Q: The target is a bacterial YdhR family protein: MHILIAEFSYSLTEAQLLATAEQLAPNFSAIPGCYEKTWLIDAATSTAGGVYKFRDEASLRAYLASPLWKGVESTPQFTNLTTRVFGVMDAATRVTHGTPAEPATR

The starting binder is a nanobody: QVQLQESGGGLVQPGGSLRLSCAASGTISGSISMGWYRQAPGKERELVASILISGVAEYAESVEGRFTISRDNVKNTLYLQMNSLKPEDTAMYYCRDYQSGSWGQGTQVTVSS

Modelled complex:
Amino acid sequence: MHILIAEFSYSLTEAQLLATAEQLAPNFSAIPGCYEKTWLIDAATSTAGGVYKFRDEASLRAYLASPLWKGVESTPQFTNLTTRVFGVMDAATRVTHGTPAEPATR
Amino acid sequence: QVQLQESGGGLVQPGGSLRLSCAASGTISGSISMGWYRQAPGKERELVASILISGVAEYAESVEGRFTISRDNVKNTLYLQMNSLKPEDTAMYYCRDYQSGSWGQGTQVTVSS
């Protein structure tokens, strides 16, 4: 399993961002190889983002090349976009009851 | 591939109004963001207005209060209502879909007495 962490600054109000995220969510529900996306907000710093869990690195890289991701990158209201890619430390993650590298089939 | 086609440009007097339309064809439903750009002769292409899927809009300072961007997510159509037009609004106007990265061919707006 691989994790994508994305974050960006937004030029919207908190209410506007939340409404936008709710309307966008269906577009993100069918990302190939993505099991979960947690939508993030820090209203104090006008920062938003997401934590994506992918089956493998190949699926994650395919998403980063997709039109959906290009849309996120090019949206004028979203600035300072950064990404980090991580593998998962399976043994330690299991101790804290996290998802292991072999997630359930969906 | 998304294809974009603008319409509604033309010649108008100062203080007049025009409404631009941009029809999107292809499989684009609920694009994250769309926008209008313009390019005057000898100038760089500049953002005029953008609108998110939620309807939240952002405007260049030079057009705020005079122009209104809107979108119809069912028809996949983007609009720009331009009121109180000035000679400095004279430009080729382009529609953009940020999700596909596509541009239209442009429609000419000329504001002249």

Where do they meet?

A: The nanobody covers two helical stretches of the target, around Gln16 to Asn27 and Pro67 to Ser74, along with loop residues including Leu12, Thr75, Pro76 and Gln77. Numbering is sequential along each chain and follows no antibody scheme. All structures and binding effects here are computed predictions, not experimental measurements.

Q: How's binding affected by I32T? The binder's Ile32, in CDR1, rests against target Leu24, Leu68, Gly71 and Val72.

A: Very negatively, the predictions say. The variant can't be placed on the target with any confidence. Threonine probably brings a polar hydroxyl into a greasy patch that offers it no partner. Ile32 stays.

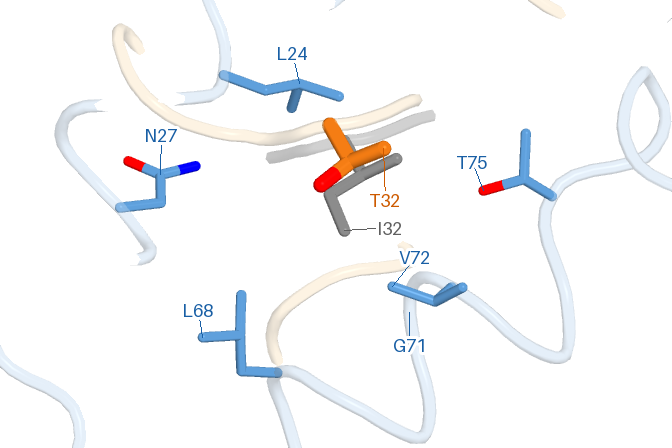
I32T is shown with target Leu24, Leu68, Gly71 and Val72, the old side chain in gray, the new in orange and the target's residues in blue. Here and below, any dashes link polar atoms that lie close in one sampled model; the text counts only contacts that most of the models share.

Q: Ser29 in CDR1 only grazes target Asn27. What's the effect of S29G?

A: Neutral, as modelled. Glycine makes no lasting contact, and the serine apparently contributes little. The change isn't kept.

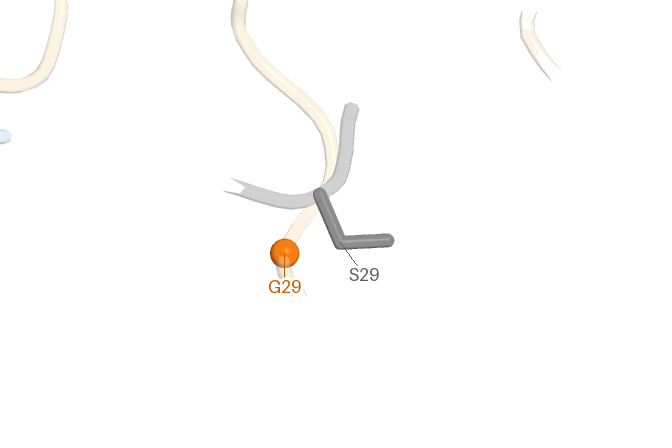
S29G is shown with no target residue near enough to draw.

Q: What's the likely effect of E58K? Glu58 in CDR2 lies against target Gln77.

A: Likely a gain in binding, and this variant becomes the running best. Lys58 keeps that contact and adds a hydrogen bond to the backbone of target Pro76, while the binder's Ser50 also settles against that proline. Lysine can donate a hydrogen bond to a backbone carbonyl and glutamate can't, which may be part of the reason.

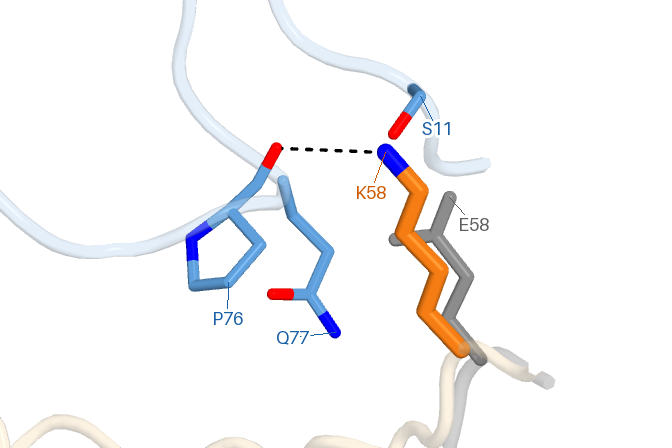
E58K is shown with target Ser11, Pro76 and Gln77.

Q: Ile53 in CDR2 touches target Leu24. Does the I53S variant outperform the running best?

A: No, it's predicted to underperform. Serine only brushes target Gln23 and Leu24, and is probably too small and polar to cover the leucine.

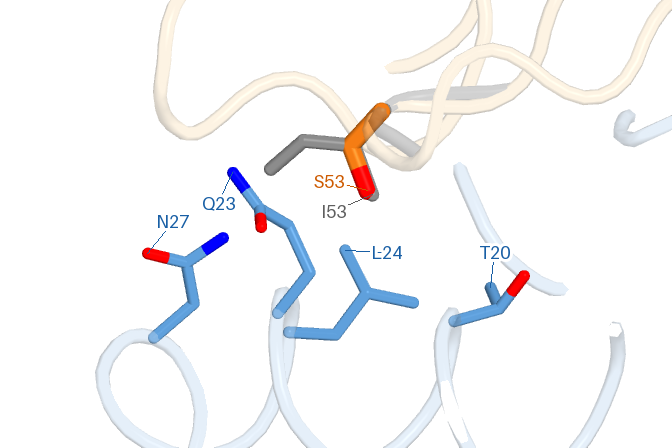
I53S is shown with target Thr20, Gln23, Leu24 and Asn27.

Q: Does R96N leave binding unchanged? Arg96 in CDR3 has no consistent contact with the target.

A: Yes, essentially unchanged in the predictions. Asparagine finds no partner either, and the binder's Ile32 loses its contact with target Val72 at no evident cost. Arg96 stays.

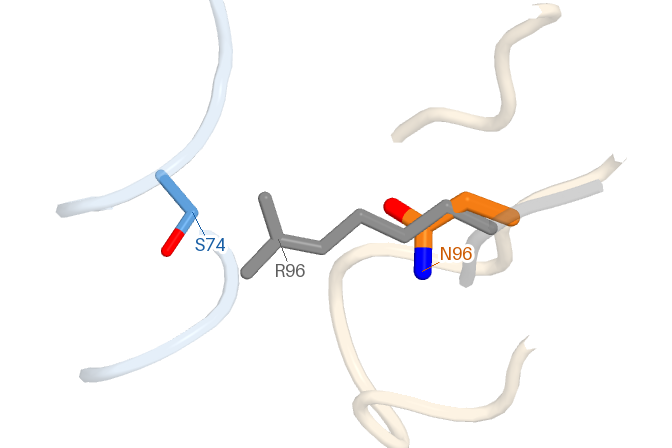
R96N is shown with target Ser74.

Q: The binder's Lys58 bonds to the backbone of target Pro76 and touches Gln77. Is the K58R variant a stronger binder?

A: No, it's predicted to be weaker. Arginine keeps both contacts and the positive charge, so these don't explain the loss.

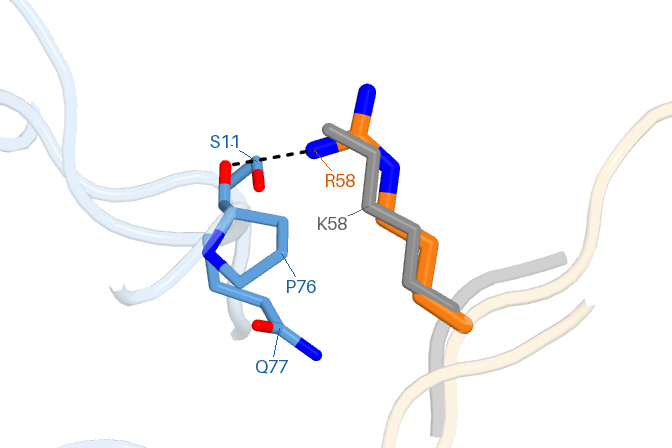
K58R is shown with target Ser11, Pro76 and Gln77.

Q: How's binding affected by K58S, at that same lysine?

A: Negatively, as computed. Serine loses the bond to target Pro76 and hardly reaches Gln77, presumably because it's too short. Lys58 stays.

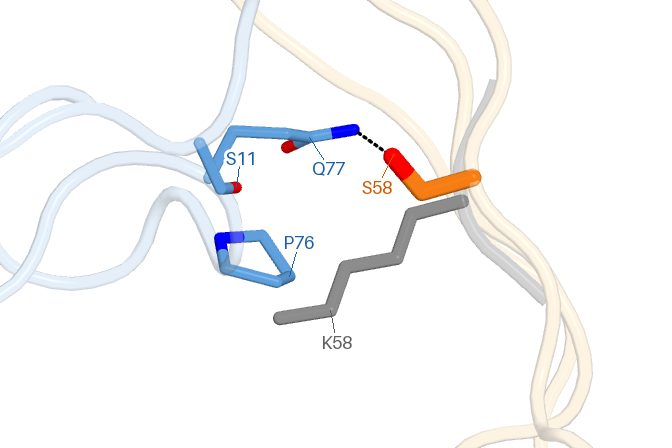
K58S is shown with target Ser11, Pro76 and Gln77.

Q: Ser54 in CDR2 sits against target Thr20 and hydrogen-bonds to it. What's the effect of S54T?

A: Negative, by prediction. Threonine still touches Thr20 but loses the bond, although the binder's Ile53 gains contact with target Gln23. The extra methyl group may turn the hydroxyl away from its partner.

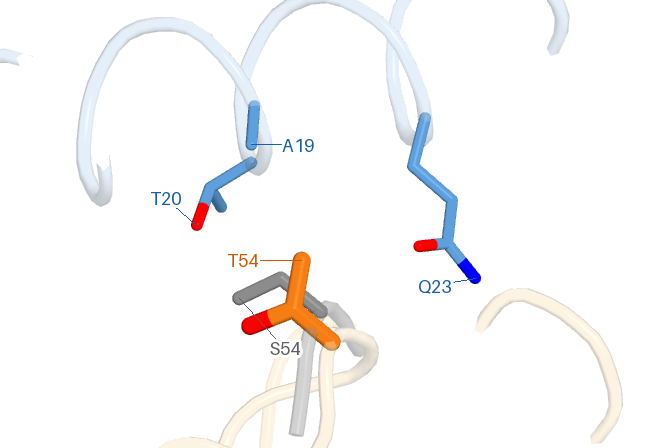
S54T is shown with target Ala19, Thr20 and Gln23.

Q: What's the likely effect of I53H, replacing the binder's isoleucine against target Leu24?

A: Likely a loss in binding. Histidine still meets Leu24, and the binder's Ser33 even gains a hydrogen bond to target Thr75. Taken with I53S, this suggests that the spot prefers a nonpolar side chain.

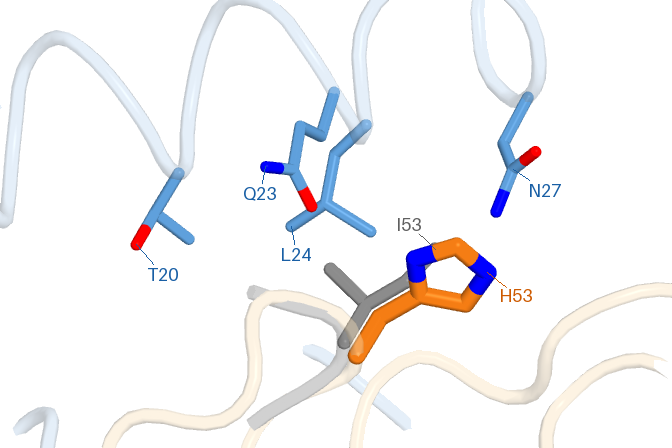
I53H is shown with target Thr20, Gln23, Leu24 and Asn27.

Q: Ser50 in CDR2 touches target Pro76 and hydrogen-bonds to Gln77. Does S50N outperform the running best?

A: No, they're predicted to perform alike. Asparagine makes both contacts, so either small polar residue seems to serve. Elsewhere, binder Ser33 trades packing for a hydrogen bond at target Thr75, binder Ile53 reaches target Gln23, and binder Gln99 leaves target Pro67. Ser50 stays.

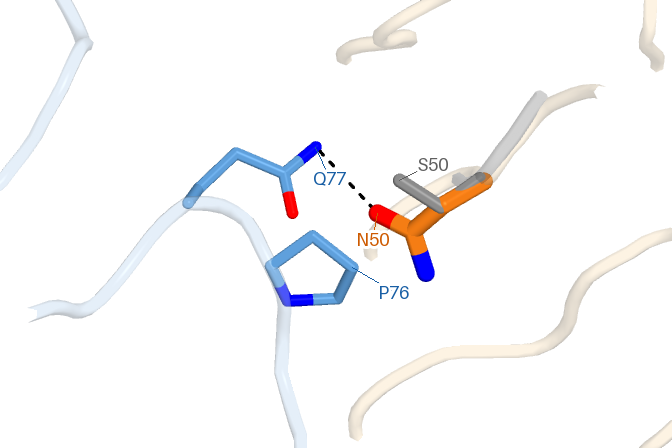
S50N is shown with target Pro76 and Gln77.

Q: Val56 in CDR2 leans on target Gln16. Does V56D leave binding unchanged?

A: No, predicted binding goes down. Aspartate hydrogen-bonds to Gln16 and touches target Leu12, and the binder's Ser33 bonds to target Thr75. Stripping water from a charged group beside a leucine may cost more than those bonds repay.

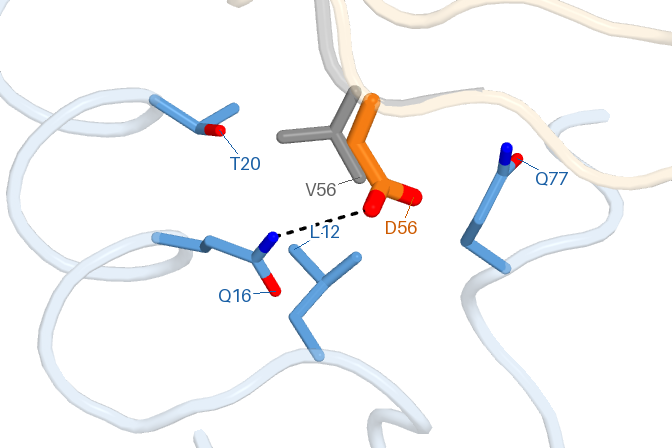
V56D is shown with target Leu12, Gln16, Thr20 and Gln77.

Q: The binder's Ile32 now contacts target Leu24, Gly71 and Val72. Is the I32V variant a stronger binder?

A: No, it's expected to bind about as well, so Ile32 stays. Valine keeps Leu24 and Gly71 but misses Val72. It has nearly the shape of threonine, which points to polarity rather than size as the trouble with I32T.

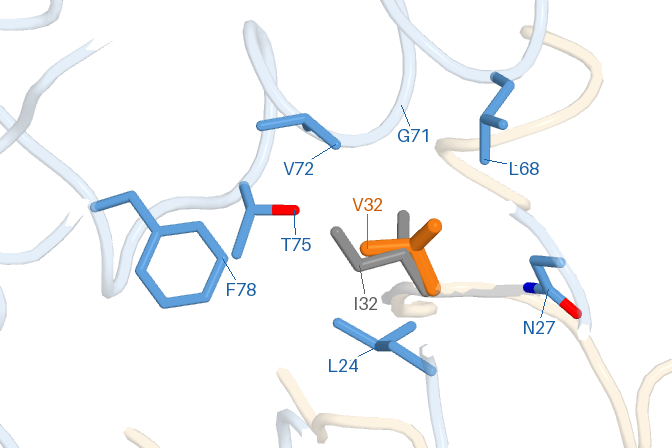
I32V is shown with target Leu24, Gly71, Val72 and Phe78.

Q: Gly30 in CDR1 hydrogen-bonds through its backbone to target Asn27. How's binding affected by G30Y?

A: It isn't, really, in the predictions. The bond survives, as it needs no particular side chain, and the ring adds no contact. The change isn't kept.

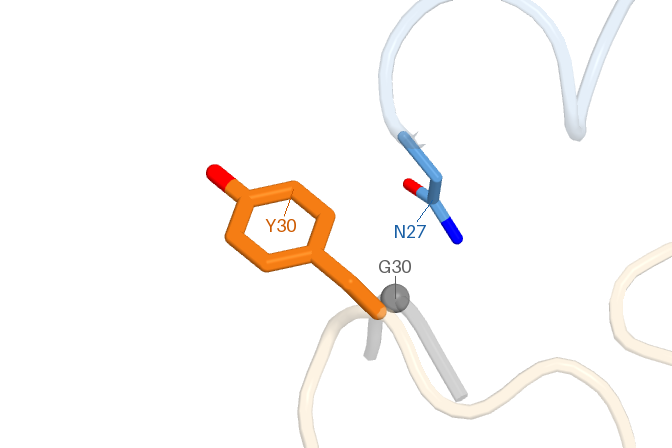
G30Y is shown with target Asn27.

Q: Tyr98 in CDR3 lies against target Ser74 and Pro76. What's the effect of Y98H?

A: Positive, as modelled, and His98 joins Lys58 in the running best. It touches the same two residues, so the contacts don't account for the gain. A smaller, more polar ring may simply suit the end of this helix.

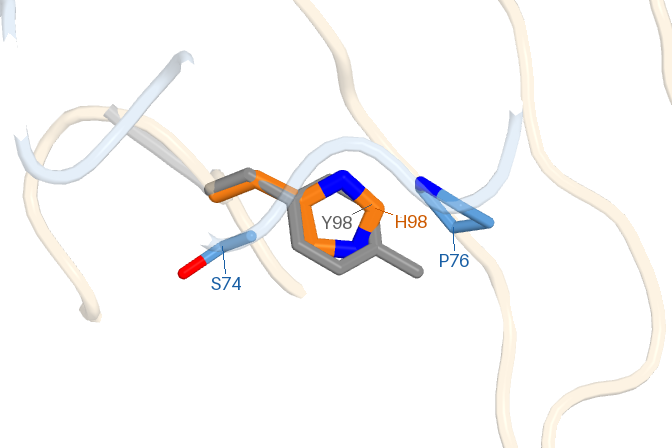
Y98H is shown with target Ser74 and Pro76.

Q: What's the likely effect of L52F? Leu52 in CDR2 nestles against target Leu12 and Gln77.

A: Likely a large loss in binding. No reliable bound arrangement emerges, so there are no new contacts to read. The rigid, bulkier ring probably doesn't fit where leucine does.

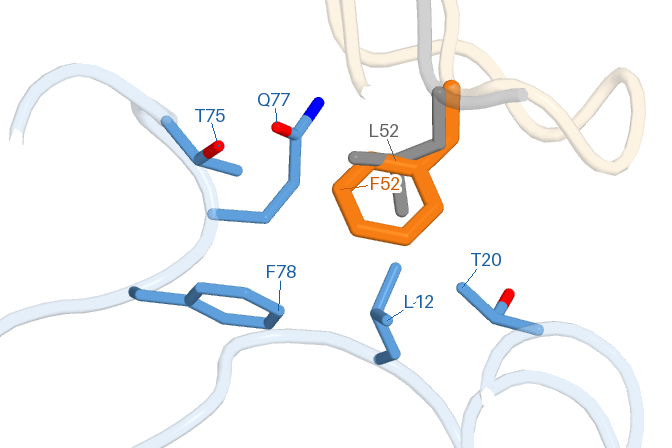
L52F is shown with target Leu12, Thr20, Gln77 and Phe78.

Q: Gln99 in CDR3 touches target Pro67, Leu68 and Gly71. Does Q99E outperform the running best?

A: Yes, by a wide predicted margin, and it's carried forward. Glutamate keeps Pro67 and Leu68 but leaves Gly71. Binder Ser33 gains a hydrogen bond to target Thr75, and the backbone of binder Ser50 gains one to target Gln77. The negative charge may suit the target's nearby Lys70, though no salt bridge appears.

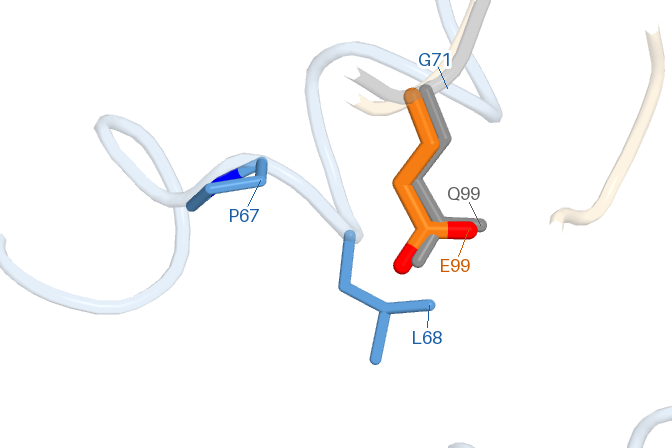
Q99E is shown with target Pro67, Leu68 and Gly71.

Q: The binder's Lys58 now lies against target Pro76 and Gln77, still bonded to the proline's backbone. Does K58Y leave binding unchanged?

A: No, predicted binding drops sharply. Tyrosine touches both residues but loses the bond. Binder Ser50 and Val56 also lose backbone hydrogen bonds to Gln77, and binder Ser33 stops packing against target Thr75. The ring may push this target loop out of alignment with the nanobody.

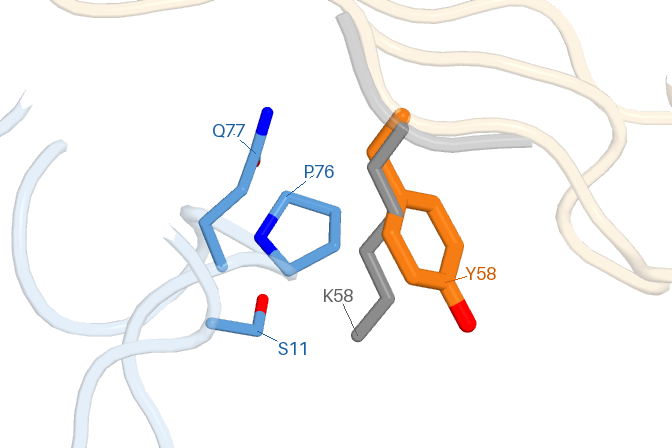
K58Y is shown with target Ser11, Pro76 and Gln77.

Q: Which design comes out best overall?

A: The one carrying E58K, Y98H and Q99E. It has a confidently modelled interface and is predicted to bind far better than the start.

Its sequence is: QVQLQESGGGLVQPGGSLRLSCAASGTISGSISMGWYRQAPGKERELVASILISGVAKYAESVEGRFTISRDNVKNTLYLQMNSLKPEDTAMYYCRDHESGSWGQGTQVTVSS

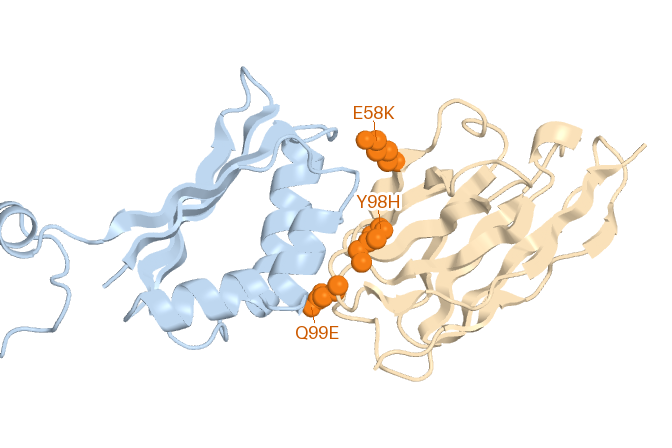
The whole final complex is shown with the target in pale blue, the binder in pale orange and the side chains from E58K, Y98H and Q99E as orange spheres.

Q: So what does this target want from a binder?

A: The predictions favor aliphatic side chains over its hydrophobic patches: isoleucine or valine at binder position 32 and isoleucine at 53 against target Leu24, with leucine at 52 and valine at 56 near target Leu12.

Around these they favor well-placed polar groups: lysine at binder position 58 for the backbone of target Pro76, serine at 54 for target Thr20, and serine or asparagine at 50 for target Gln77. In CDR3 they prefer histidine at 98 and especially glutamate at 99. Binder positions 29, 30 and 96 each tolerate the one change tried.

They argue against polar or charged replacements at 32, 53 and 56, a bulky ring at 52 or 58, and a short side chain at 58. Even the conservative K58R and S54T are predicted to weaken binding, so similar chemistry is no guarantee at those positions.